Redesigning a nanobody against a FaeA/PapI family regulator

The nanobody covers a mostly helical surface of a FaeA/PapI family transcriptional regulator from Escherichia. The target's N-terminal helix presents basic and aliphatic side chains, beside tyrosines from another helix and hydrophobic loop residues.

Target: MKKNHSLIVRFLIAKKNIGVDNVSTREIADSIELTIYQARQQLEYLCQYGVVERISTERGRPTMWRIPC

Starting nanobody: QVQLVESGGGSVQAGGSLRLSCAASGYIYSVQVLGWFRQAPGKEREGVAALRISDGRTYYADSVKGRFTVSLDNAKNTVYLQMNSLKPEDTALYYCAAAIMIEKGRIDEDLVLYWGQGTQVTVSA

In silico complex, binder last:
Amino acid sequence: MKKNHSLIVRFLIAKKNIGVDNVSTREIADSIELTIYQARQQLEYLCQYGVVERISTERGRPTMWRIPC
Amino acid sequence: QVQLVESGGGSVQAGGSLRLSCAASGYIYSVQVLGWFRQAPGKEREGVAALRISDGRTYYADSVKGRFTVSLDNAKNTVYLQMNSLKPEDTALYYCAAAIMIEKGRIDEDLVLYWGQGTQVTVSA
Repeated sequence: MKKNHSLIVRFLIAKKNIGVDNVSTREIADSIELTIYQARQQLEYLCQYGVVERISTERGRPTMWRIPC
Repeated sequence: QVQLVESGGGSVQAGGSLRLSCAASGYIYSVQVLGWFRQAPGKEREGVAALRISDGRTYYADSVKGRFTVSLDNAKNTVYLQMNSLKPEDTALYYCAAAIMIEKGRIDEDLVLYWGQGTQVTVSA
């Protein structure tokens, strides 16, 4: 569980470093070999602690996540 | 590329004091906690002290409570570990760590994003 938290954060940092700020739950899940459900749970937890931000989605668009700042 | 550089290690007699510094360079994303770990020969690395950046709250291992103080100088991006009343069992390689968060008053090593190279502290009897 804890390893997945740091893996998600490292992935988002890597994406941010190449100019991609917003990343979908699916892409995160695929990157670290989690189900979408598992990734969502990890992301919700990190969001609760202010480590990542949830980007409000318009109807029909996937939930996106980013590093605050 | 984030770098944490420790300094201030050295040799001291039991009862003495040392102050470790850890200077951060580069931009650090998603770090909420700064802290110190140590590893003595033949032992697992253990958390020693941590500071939550948002509110300055500090956390200590039982073995160092009352003797060690962690602090942060935001203007210099430097975290310190003041070590007083040193004992031979404090002898170890001390690592600065920058972590995502702290849970249950401790930094889980799996949540550490950046480590320093380590600085040796040797306490002789």

All structures are computed, and each effect comes from comparing predicted interfaces rather than from measurement. Numbering is sequential along each chain, without an antibody scheme. Mutations are always in the binder, made on the best design so far, the working design.

Trial 1. When D108R is introduced into CDR3, predicted binding declines. Binder D108 lies against target K2, whereas the arginine only grazes it, and binder L111 loses K2 too. A positive charge probably sits poorly beside this lysine. The starting sequence remains the working design.

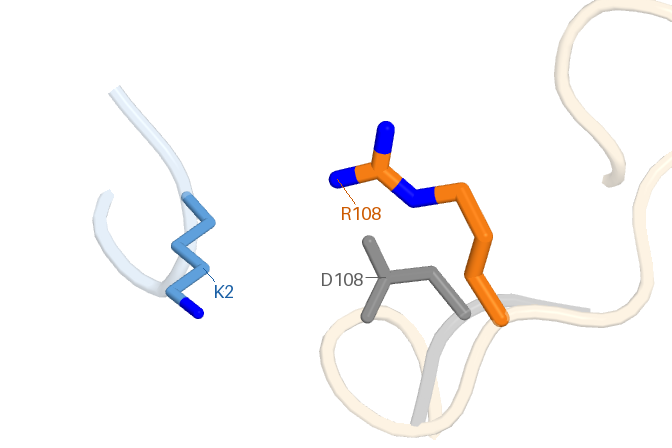
D108R beside target K2, with the old side chain gray, the new one orange and target residues blue. Here and below, any dashes link polar atoms that lie close in one sampled model; the text counts only contacts that most of the models share.

Trial 2. According to the model, S30G in CDR1 with M101L in CDR3 increases binding. Position 30 stays marginal to the interface, while the leucine keeps target Y49 and exchanges Y45 for V51. A branched side chain may suit that hydrophobic patch, though neither mutation is tested alone. Both are carried forward.

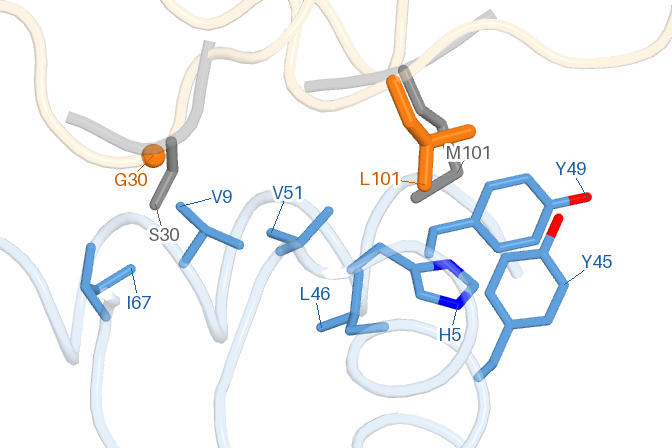
M101L and S30G with target V9, Y45, Y49, V51 and I67.

Trial 3. As a result of L111H in CDR3, predicted affinity increases. The leucine rests against target K2; the histidine keeps that contact and also lies against target H5, hydrogen bonding to it. A ring that both packs and offers a polar partner seems to suit this site. H111 joins the working design.

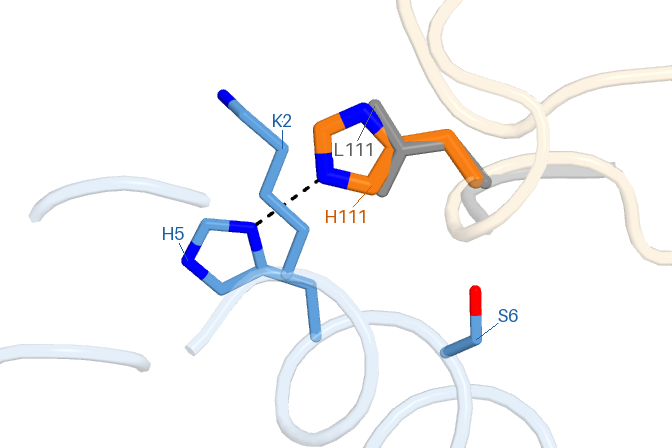
L111H with target K2, H5 and S6.

Trial 4. With H111T in place, modelled binding is much weaker than for the working design. Threonine still touches target K2 but loses H5 entirely, and binder D110 loses its packing against K2 and K3. Although polar, threonine is probably too short to replace the ring. H111 stays.

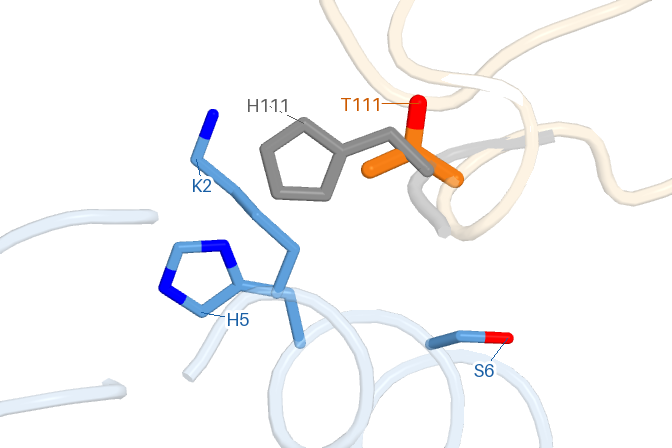
H111T with target K2, H5 and S6.

Trial 5. When you put Q32R into CDR1 and H111F into CDR3, predicted affinity falls sharply. Arginine keeps the glutamine's hydrogen bond to the backbone of target G50 but loses the one to Y49. Phenylalanine contacts target H5 and Y45, yet leaves K2 and cannot hydrogen bond to H5. Binder E103 also loses a salt bridge with K2. Either mutation could be responsible, and neither is kept.

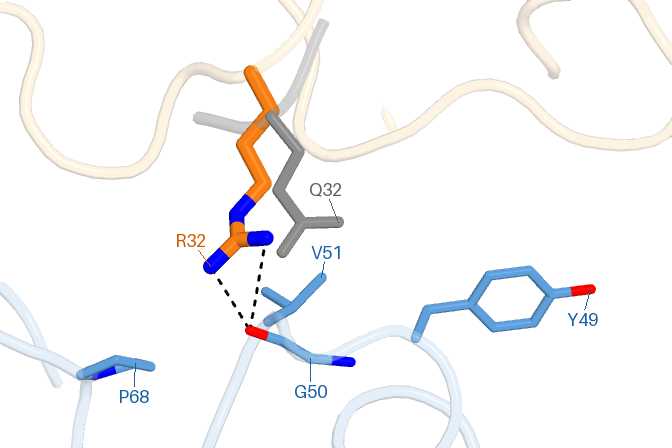
Q32R with target Y49, G50 and V51.

Trial 6. Introducing Y29I and Q32N, both in CDR1, is predicted to raise binding. Isoleucine retains target K16 and trades I13 for I67, a reasonable aliphatic pairing. The shorter asparagine gives up the hydrogen bonds to the target's Y49 and G50 backbone and only brushes V51. The contacts do not readily explain the gain, but both mutations are carried forward.

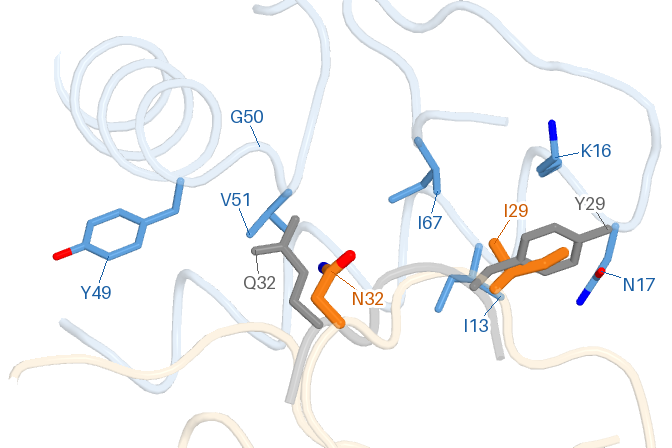
Y29I and Q32N with target I13, K16, Y49, G50, V51 and I67.

Trial 7. When Y27H is introduced into CDR1, predicted binding holds steady. Neither ring makes a lasting contact with the target, so there is probably little to gain or lose. The working design keeps Y27.

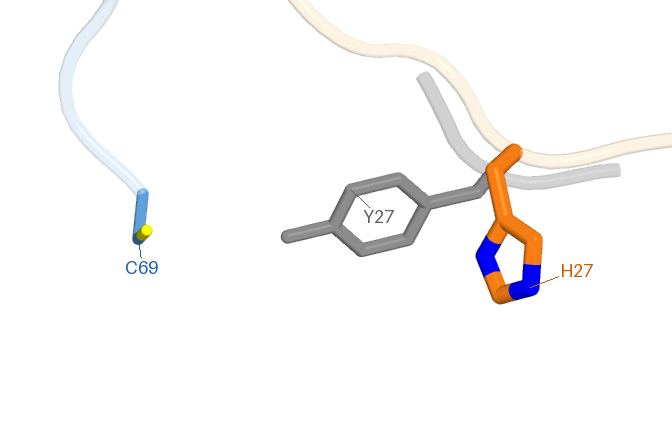
Y27H with target C69.

Trial 8. According to the model, I29V in CDR1 with I100T in CDR3 decreases binding. Valine preserves the contacts with target K16 and I67, while threonine keeps V9 but loses H5. Reduced hydrophobic bulk is a plausible cause, at either position. Both isoleucines stay.

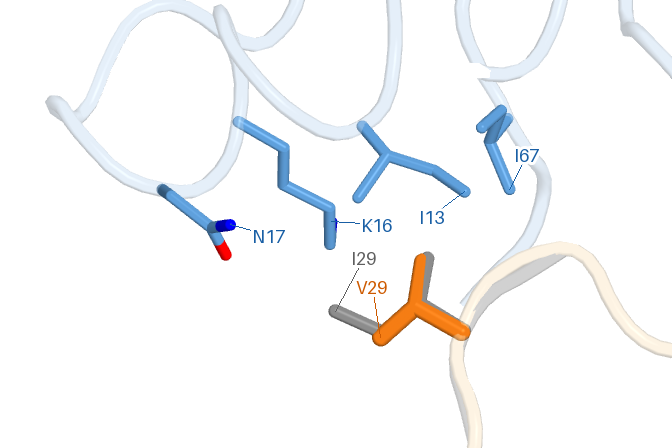
I29V with target I13, K16 and I67.

Trial 9. As a result of I29S in CDR1 and E103N in CDR3, predicted affinity decreases greatly. Serine only skims target K16 and I67. Asparagine loses the glutamate's salt bridge to target K2 and its hydrogen bond and packing with Y45, though it hydrogen bonds to Y49. Both losses may contribute, and the pair is dropped.

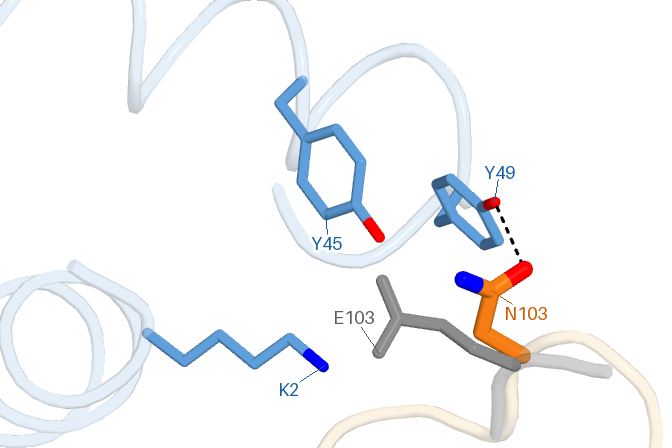
E103N with target K2, Y45 and Y49.

Trial 10. With G30N in CDR1 and L113G in CDR3, predicted binding is far weaker than for the working design. Binder G30 lies at the edge of target V9, I13 and I67, while L113 rests on S6 and R10, its backbone hydrogen bonding to R10. The mutant cannot be placed reliably, so its contacts are unknown. Crowding at 30 or lost packing at 113 could be responsible; neither mutation is kept.

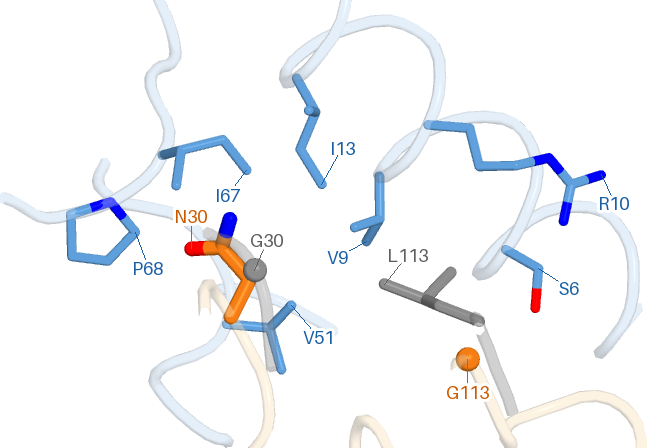
G30N and L113G with target S6, V9, R10, I13 and I67.

Trial 11. When you put Y27S into the binder, predicted affinity holds. Serine, like tyrosine, has no persistent target contact, and binder L113 loses target S6 without evident cost. Position 27 appears tolerant, and the working design is unchanged.

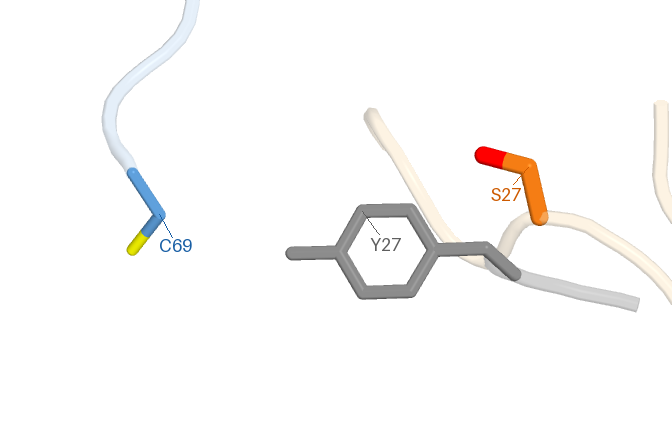
Y27S with target C69.

Trial 12. Introducing E103D and D108S into CDR3 is predicted to lower binding. Aspartate hydrogen bonds to target Y45 and Y49 but, being shorter than glutamate, apparently cannot reach K2 for the salt bridge. Serine at 108 also largely lets go of K2. Both mutations loosen the hold on the same lysine, and both are discarded.

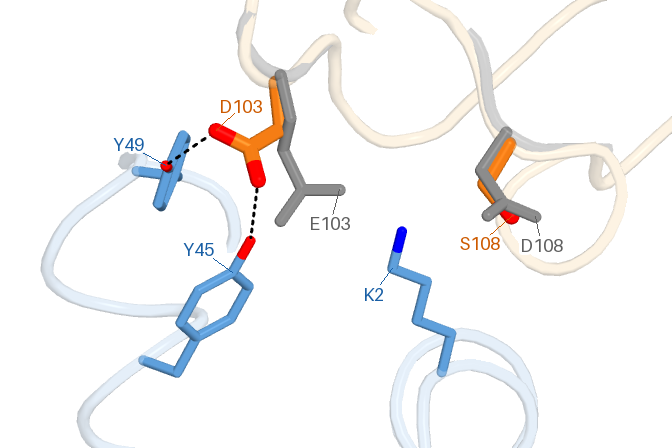
E103D and D108S with target K2, Y45 and Y49.

Trial 13. When L113F is introduced, modelled binding declines. Phenylalanine keeps the leucine's contacts with target S6 and R10 and adds V9 and I13, but binder I29 loses target I67. The larger ring may nudge CDR1 out of place, offsetting the added packing. L113 stays.

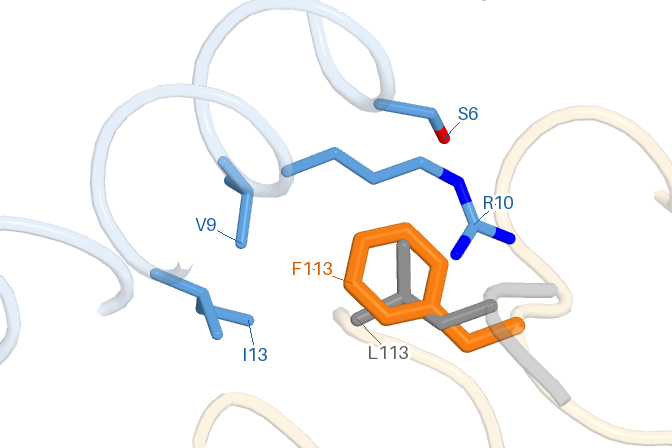
L113F with target S6, V9, R10 and I13.

Trial 14. According to the model, G30T with I100L decreases binding substantially. Unlike glycine, threonine settles against target V9 and I67 and hydrogen bonds to the V51 backbone. Leucine adds target S6 and V51 to the isoleucine's H5 and V9. However, binder L101 loses V51 and E103 loses Y49, so the new contacts may come at the expense of CDR3's fit. The pair is dropped.

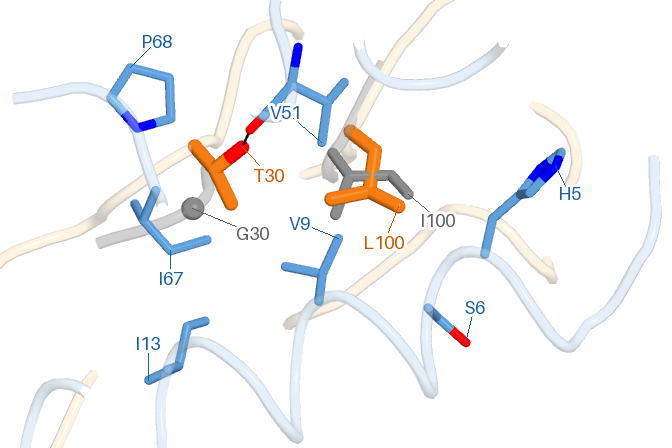
I100L and G30T with target H5, S6, V9, V51 and I67.

Trial 15. As a result of D108Y and D110S in CDR3, predicted affinity decreases. Tyrosine loses the aspartate's contact with target K2. Serine at 110 preserves the packing against target K2 and K3 and the backbone hydrogen bond to S6. Removing negative charge beside these lysines is a likely cost, and both aspartates stay.

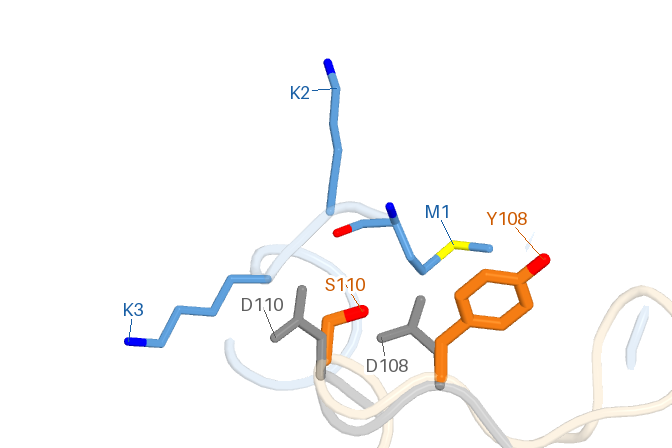
D110S and D108Y with target M1, K2 and K3.

Trial 16. With E103R in place, predicted binding is weaker than for the working design. Arginine lies against target Y49 and hydrogen bonds to it, but loses Y45 and the K2 salt bridge. Together with the asparagine and aspartate variants, this suggests that position 103 needs both negative charge and reach. E103 stays.

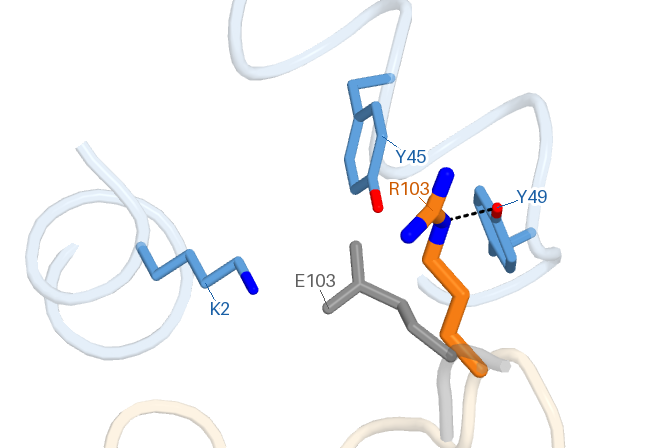
E103R with target K2, Y45 and Y49.

The best design overall comes from trial 6 and carries Y29I, S30G, Q32N, M101L and L111H. Its interface is modelled with confidence, and its predicted binding is far better than at the start.

Final nanobody: QVQLVESGGGSVQAGGSLRLSCAASGYIIGVNVLGWFRQAPGKEREGVAALRISDGRTYYADSVKGRFTVSLDNAKNTVYLQMNSLKPEDTALYYCAAAILIEKGRIDEDHVLYWGQGTQVTVSA

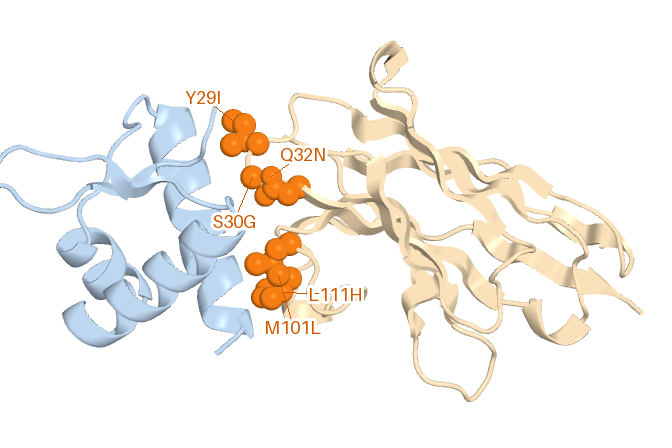
The final complex, with the target pale blue, the binder pale orange and side chains that differ from the start as orange spheres.

For this target, the predictions favor an acidic CDR3 around the N-terminal lysines: binder E103 reaching target K2 and Y45, with D108 and D110 alongside. They favor histidine at binder 111, packing against and hydrogen bonding to target H5. The remaining contacts suit medium-sized aliphatic side chains: binder I100 on target H5 and V9, L101 on Y49 and V51, L113 on S6 and R10, and I29 on K16 and I67. Glycine at 30 and asparagine at 32 accompany gains without being tested alone, while position 27 tolerates change.

The predictions argue against arginine at 103 or 108, threonine at 111 and phenylalanine at 113. Less certainly, since the evidence comes from paired mutations, they disfavor enlarging position 30 or shrinking 29, 100, 103 or 113. Extra contacts appear to be of little use when neighboring residues lose theirs.